# A nanobody against a CENP-V/GFA domain protein

The surface covered by the nanobody was a largely hydrophobic stretch of β-strands and loops, with charged side chains around its rim. It belonged to a CENP-V/GFA domain-containing protein from leotiomyceta fungi, and the sequence used may be just one domain of that protein.

Target sequence: MSEGGCFCGKVRYSISGEPVTTALCHCLDCRKISGSTYSTNMLVKEDDFKVLSGNAKTISKTADSNKTITSHFCGDCGSTMWRDGPTFPGLKILKVGTLDDVDALAKAKPTVELFAPTRVEWVNEIPGAAQKQTMS

Starting nanobody: QVQLVESGGGLVQAGDSLRLSCAASGRTSSIFFMGWFRQAPGKERERVASIMTVTGRTDYADSVKGRFTISRDNAKRTLYLQMNTLKPEDTAVYYCAALDLLFDLYWGQGTQVTVSS

The predicted pose of the binder on its target:
Amino acid sequence: MSEGGCFCGKVRYSISGEPVTTALCHCLDCRKISGSTYSTNMLVKEDDFKVLSGNAKTISKTADSNKTITSHFCGDCGSTMWRDGPTFPGLKILKVGTLDDVDALAKAKPTVELFAPTRVEWVNEIPGAAQKQTMS
Amino acid sequence: QVQLVESGGGLVQAGDSLRLSCAASGRTSSIFFMGWFRQAPGKERERVASIMTVTGRTDYADSVKGRFTISRDNAKRTLYLQMNTLKPEDTAVYYCAALDLLFDLYWGQGTQVTVSS
Repeated sequence: MSEGGCFCGKVRYSISGEPVTTALCHCLDCRKISGSTYSTNMLVKEDDFKVLSGNAKTISKTADSNKTITSHFCGDCGSTMWRDGPTFPGLKILKVGTLDDVDALAKAKPTVELFAPTRVEWVNEIPGAAQKQTMS
Repeated sequence: QVQLVESGGGLVQAGDSLRLSCAASGRTSSIFFMGWFRQAPGKERERVASIMTVTGRTDYADSVKGRFTISRDNAKRTLYLQMNTLKPEDTAVYYCAALDLLFDLYWGQGTQVTVSS
């Protein structure tokens, strides 16, 4: 079991078990959401995910399939902690950098990079990771 | 290295039911998402129904909610789409899709469903 939360500590969560998979996403939405070059994500089953305290605020965006994707963030400090939606029902798209373990990112080497053609030129590929043009 | 083969399409009257099947073979143990998509002439392919094989959670397009049911038989490695109360606007080629843990997306060849009024 691992714990994490937002920068200010008001929203806290836990995860248990193993993630379904771990991925980098180079898409432009992930750049805006993270304020960074890409997002680092664990896909976690909803039954393995629990909010321990606080209430995340939400913002939703409608994808081309007319399905929403919802970002869950702290309304006080702005940290985005997970996303979910009907495209992957029953899964949480956890932002690995919000886990408390200082080694969480080192332990979560992604096996796939999504939207790889959008990768910023000065960012190298992860050796051995599958390189996808889009989400698929 | 996943192969998907659809069956069960055909020509039916409005109000009829059909059941589509999608047989999966190959390295199916790494599949975490399966779904049914459809494409009508001159239109974009759209998701009809999906299932997360790791959680059993399902999702449906608004246009088919209450009429279509997705289900899966793990032992037979088969995905089903039960289509009830069919309408002429459901006429399309229906495709089975699967997504593995490396986000490789696999498609079947499709099966035609035609609903006459």

Residues were numbered sequentially along each chain, not by an antibody numbering scheme. All structures and effects on binding came from computation, and none was measured in an experiment. Each design made one substitution in the template, meaning the best nanobody up to that point.

## The tip of CDR2

The first design was R57G. In the starting nanobody, R57 formed a salt bridge with target E46 and lay against target P89 and G90. As long as R57G was included, the binder was predicted to track the template closely. The glycine only grazed P89, and the salt bridge was gone. That bridge seemed to be worth little, as is common for ion pairs that compete with water. The template stayed the same.

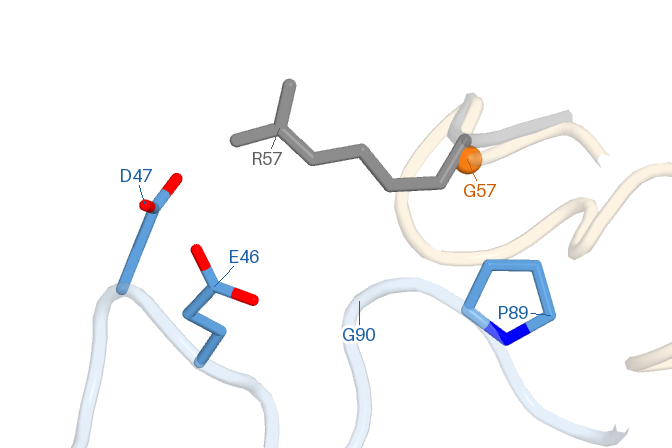
R57G near target E46, D47, P89 and G90, with the old side chain in gray, the new one in orange and target residues in blue. Dashes in these pictures mark polar contacts in a single prediction; the discussion ignores those that don't recur across predictions.

T55A changed a nearby threonine that rested on target K45 and G90 and hydrogen-bonded to the backbone of target P89. Predicted binding after T55A was on par with that of the template. The alanine kept only the G90 contact, while binder R57 picked up a salt bridge with target D47. Either the threonine's hydrogen bond contributed little or the new ion pair made up for it. T55 was retained.

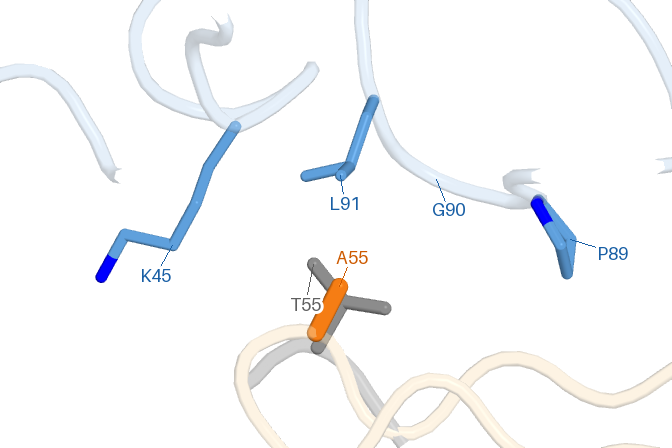
T55A beside target K45, P89, G90 and L91.

## The hydrophobic patches and the target's P86–P89 loop

F103H replaced a CDR3 phenylalanine that sat against target V112, L114 and M135. The computed affinity of this variant, set against the template, came out far behind. No reliable bound arrangement was found, so its contacts could not be read. Histidine is smaller and more polar than phenylalanine, and probably suited these greasy side chains poorly. The substitution was dropped.

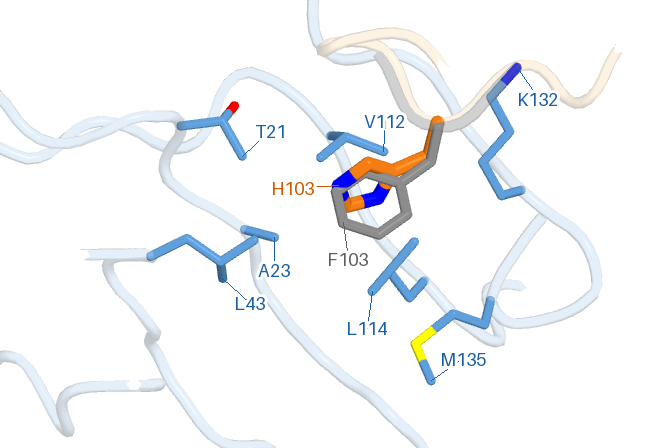
F103H laid onto the template's pose, with target T21, A23, L43, V112, L114, K132 and M135.

S50Y put a large aromatic residue in place of a CDR2 serine that only brushed target P86. After S50Y, the binder was expected to hold the target about as tightly as the template did. The tyrosine lay against target P86, T87 and P89 and hydrogen-bonded to the backbone of P86 and T87. Elsewhere, binder L101 gained packing on target T21, but binder D59 lost its contact with P86. The bulky ring may have displaced about as much as it added, and it was not adopted.

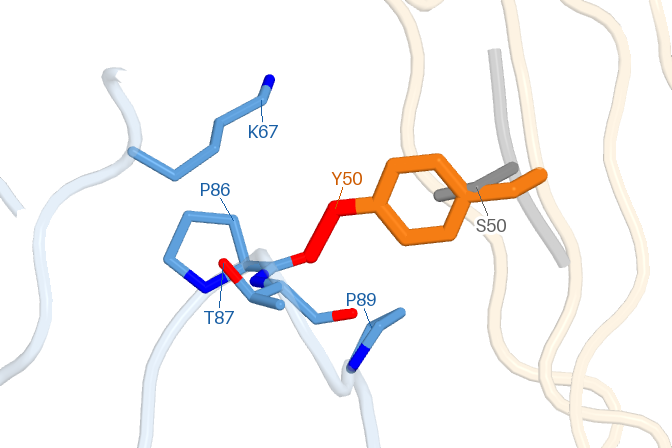
S50Y with target K67, P86, T87 and P89.

F103L returned to the phenylalanine on target V112, L114 and M135, this time with an aliphatic side chain. With F103L included, the binder was predicted to underperform the template by a wide margin. Again the complex could not be modelled with confidence. Since leucine is nonpolar, hydrophobicity alone appeared insufficient here, and the size or flat shape of the ring probably mattered too. F103 stayed.

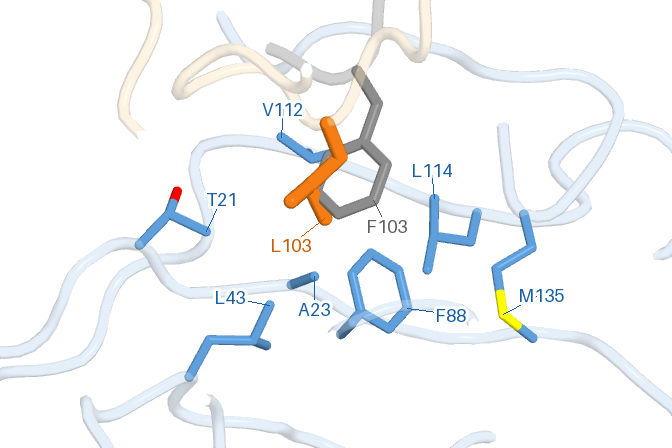
F103L among target T21, A23, L43, F88, V112, L114 and M135.

F33M altered a CDR1 phenylalanine that made only glancing contact with target T87. Modelled binding after F33M was better than that of the template. The methionine packed against target F88, a residue also touched by binder F32 and M52 in the starting complex. A flexible chain could plausibly reach that aromatic surface where a rigid ring could not. The F33M design became the template.

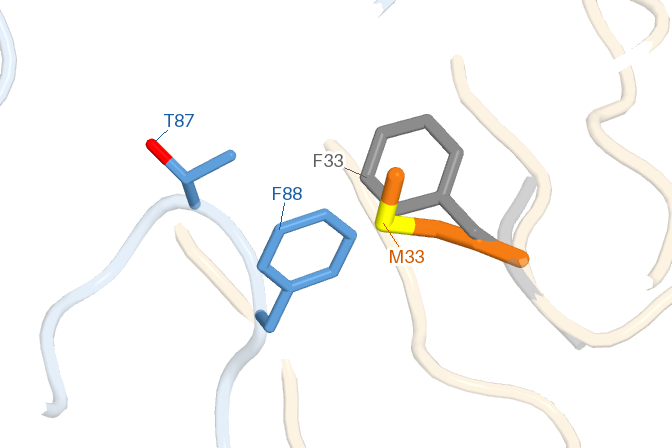
F33M next to target T87 and F88.

## The rim of the interface

L102A shortened a CDR3 leucine that leaned on target A130. The predicted affinity of the L102A variant came out even with that of the template. The alanine's backbone hydrogen-bonded to target K132, while binder L101 lost its backbone bond to target T21. Framework residue R47 of the binder also came close to the like-charged target K67. These shifts may have balanced, and the leucine side chain seemed dispensable. The template kept L102.

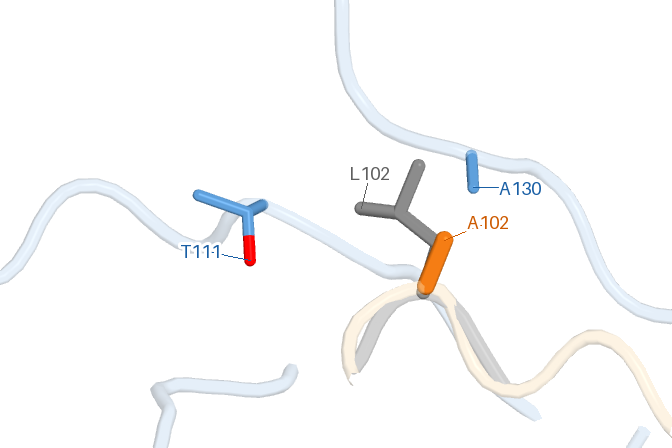
L102A near target T111 and A130.

T55L placed a larger, nonpolar residue at the CDR2 tip, where the current template's threonine touched only target K45. After T55L, the binder was predicted to hold on more loosely than the template did. The leucine contacted both K45 and target G90, and binder R47 again approached target K67. That repulsion was a doubtful explanation, since it had also appeared with L102A at no net cost. More likely, a bulky hydrocarbon fitted poorly between a lysine and exposed backbone. Leucine was not carried forward.

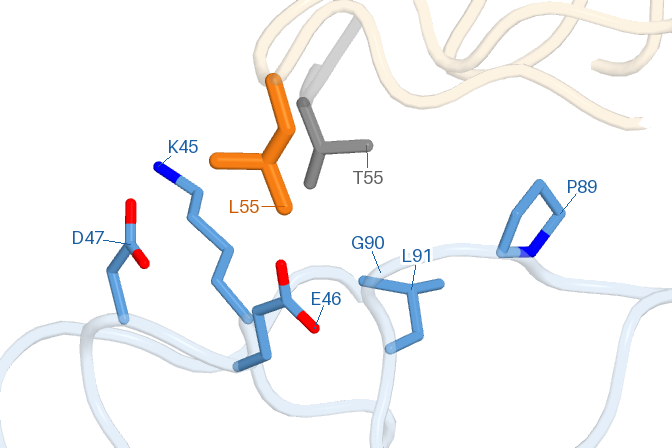
T55L with target K45, E46, D47, P89, G90 and L91.

T55N exchanged the same threonine, with its contact to target K45, for an amide. As long as T55N was included, the binder was expected to outbind the template. The asparagine hydrogen-bonded to the backbone of target G90, and binder L102 gained a contact with target T111. Glycine leaves its backbone accessible, and the amide apparently had the reach and polarity to use it, which alanine and leucine lacked. The template now carried F33M + T55N.

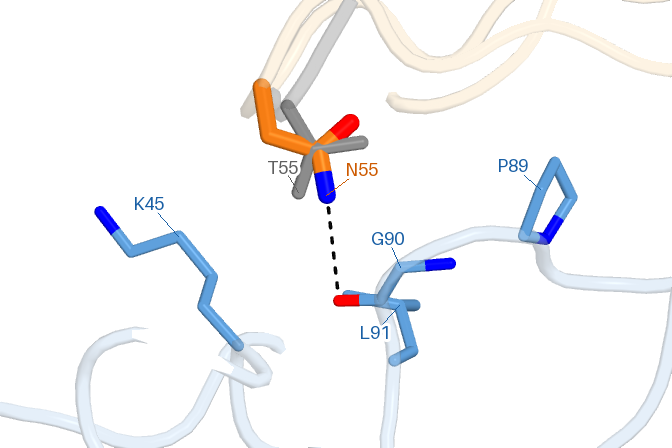
T55N beside target K45, P89, G90 and L91.

## The CDR3 and CDR1 contacts

D104G removed the CDR3 aspartate that formed a salt bridge with target K132. Computed binding after D104G was far worse than that of the template. The variant yielded no trustworthy model of the complex. Losing the charge pair was one likely cause, though glycine could also have loosened the loop right beside F103, and this design could not separate the two effects. D104 was kept.

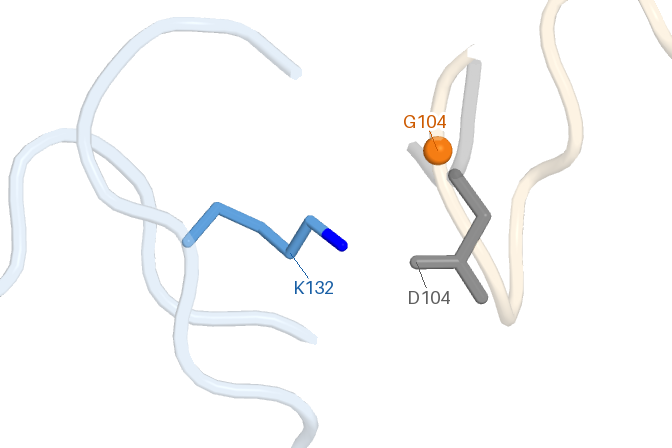
D104G laid onto the template's pose, with target K132.

L101H changed a CDR3 leucine whose side chain rested on target V20 and whose backbone hydrogen-bonded to target T21. Set against the template, the modelled affinity of this variant came out even. The histidine preserved the backbone bond but lost the V20 packing, while binder F32 gained contact with target L43. The leucine's own packing therefore seemed minor or easily compensated. The template was left as it was.

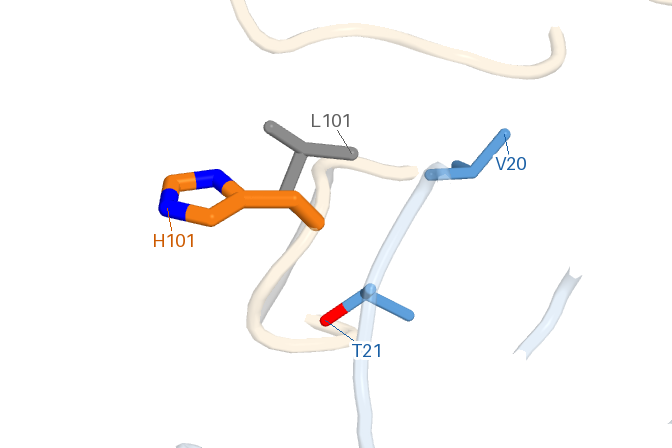
L101H near target V20 and T21.

F103M substituted a long, flexible side chain for the phenylalanine, which in this template touched target F88, V112, L114, K132 and M135. After F103M, the binder was predicted to hold the target far more loosely than the template did. The methionine touched the same residues, so the contacts did not explain the loss. Taken with histidine and leucine, it suggested that this site needed a broad, rigid, nonpolar ring. F103 remained.

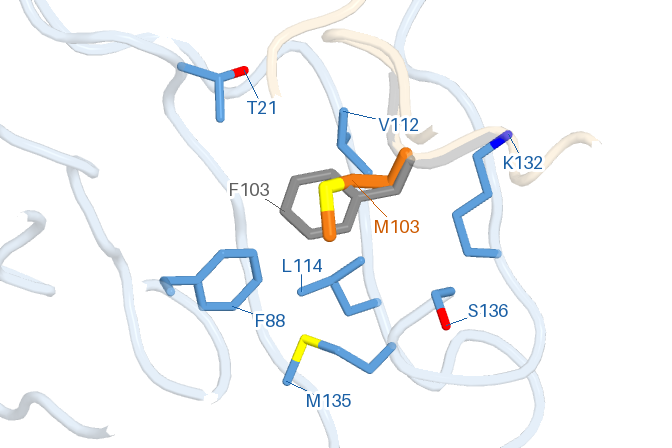
F103M among target T21, F88, V112, L114, K132, M135 and S136.

F32T replaced the CDR1 phenylalanine lying on target V20 and F88. With F32T included, the binder was expected to fall far short of the template. No dependable binding geometry emerged. A small, partly polar threonine probably could not cover the hydrophobic surface that the ring had spanned, and it was discarded.

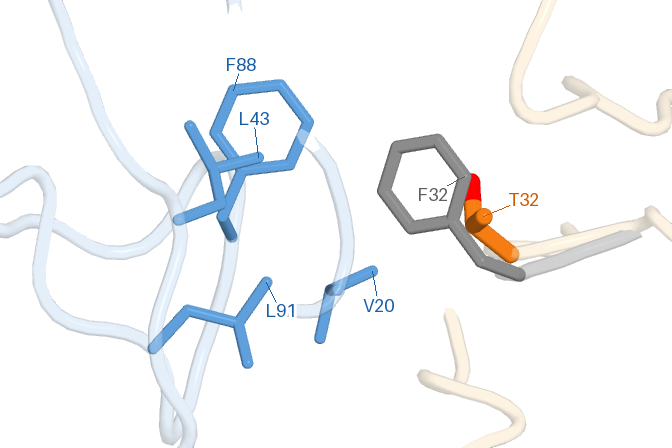
F32T laid onto the template's pose, with target V20, L43, F88 and L91.

## CDR2 along the target's P86–G90 stretch

S50V revisited the serine that scarcely reached target P86, now with a small branched hydrocarbon. Predicted binding after S50V was far better than that of the template. The valine packed on target P89. In addition, binder F32 gained contact with target L91, and binder R47 hydrogen-bonded to the backbone of target P86 and T87. Valine seemed large enough to meet the proline, unlike serine, yet compact enough to let its neighbours settle against the loop, unlike tyrosine. The template became F33M + S50V + T55N.

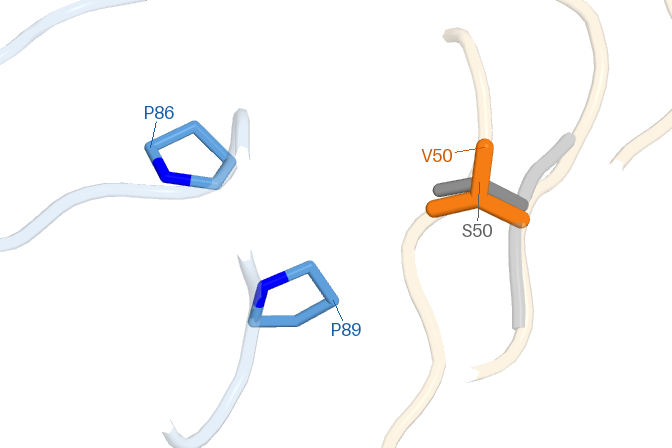
S50V next to target P86 and P89.

N55S shortened the asparagine that hydrogen-bonded to the backbone of target G90. The computed affinity of the N55S variant came out behind that of the template. The serine made no lasting contact with the target, and binder V54 lost its packing on target V20. Polarity alone was apparently not enough, as the hydroxyl was probably too short to replace the amide. N55 was retained.

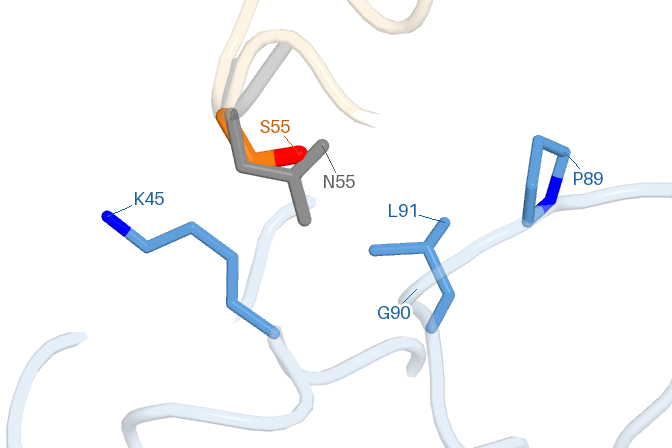
N55S beside target K45, P89, G90 and L91.

## What the target asked of a binder

The best design overall was F33M + S50V + T55N. It was predicted to bind far better than the starting nanobody, and its interface was modelled with confidence.

Final nanobody: QVQLVESGGGLVQAGDSLRLSCAASGRTSSIFMMGWFRQAPGKERERVAVIMTVNGRTDYADSVKGRFTISRDNAKRTLYLQMNTLKPEDTAVYYCAALDLLFDLYWGQGTQVTVSS

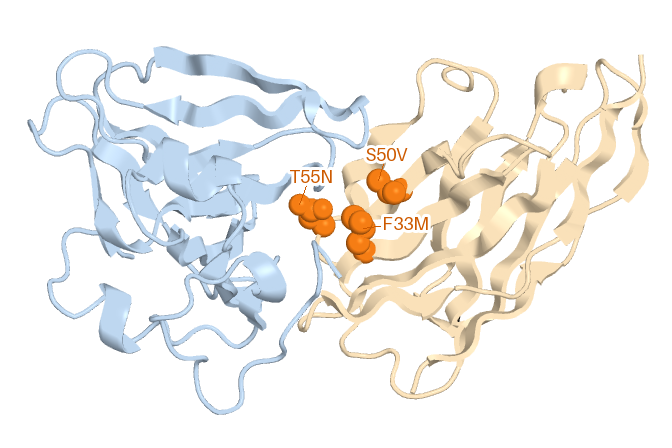
The whole final complex, with the target in pale blue, the binder in pale orange and the side chains that differ from the start as orange spheres.

The predictions favored an interface anchored by binder F32, over target V20, L43, F88 and L91, and binder F103, against target F88, V112, L114, K132 and M135. They also favored keeping binder D104 opposite target K132. The gains all came along the target's P86–G90 stretch, from a flexible hydrophobe at binder position 33 for F88, a compact one at 50 for P89, and an amide at 55 for the G90 backbone. Binder positions 57, 101 and 102 each tolerated the one substitution tried.

The changes to avoid, by these predictions, were replacing either anchoring phenylalanine, even with leucine or methionine at 103, putting glycine at 104, and using leucine or serine in place of the amide at 55. Extra bulk at 50 brought no advantage, so the models favored side chains whose size and chemistry matched the local surface over those that merely touched more of it.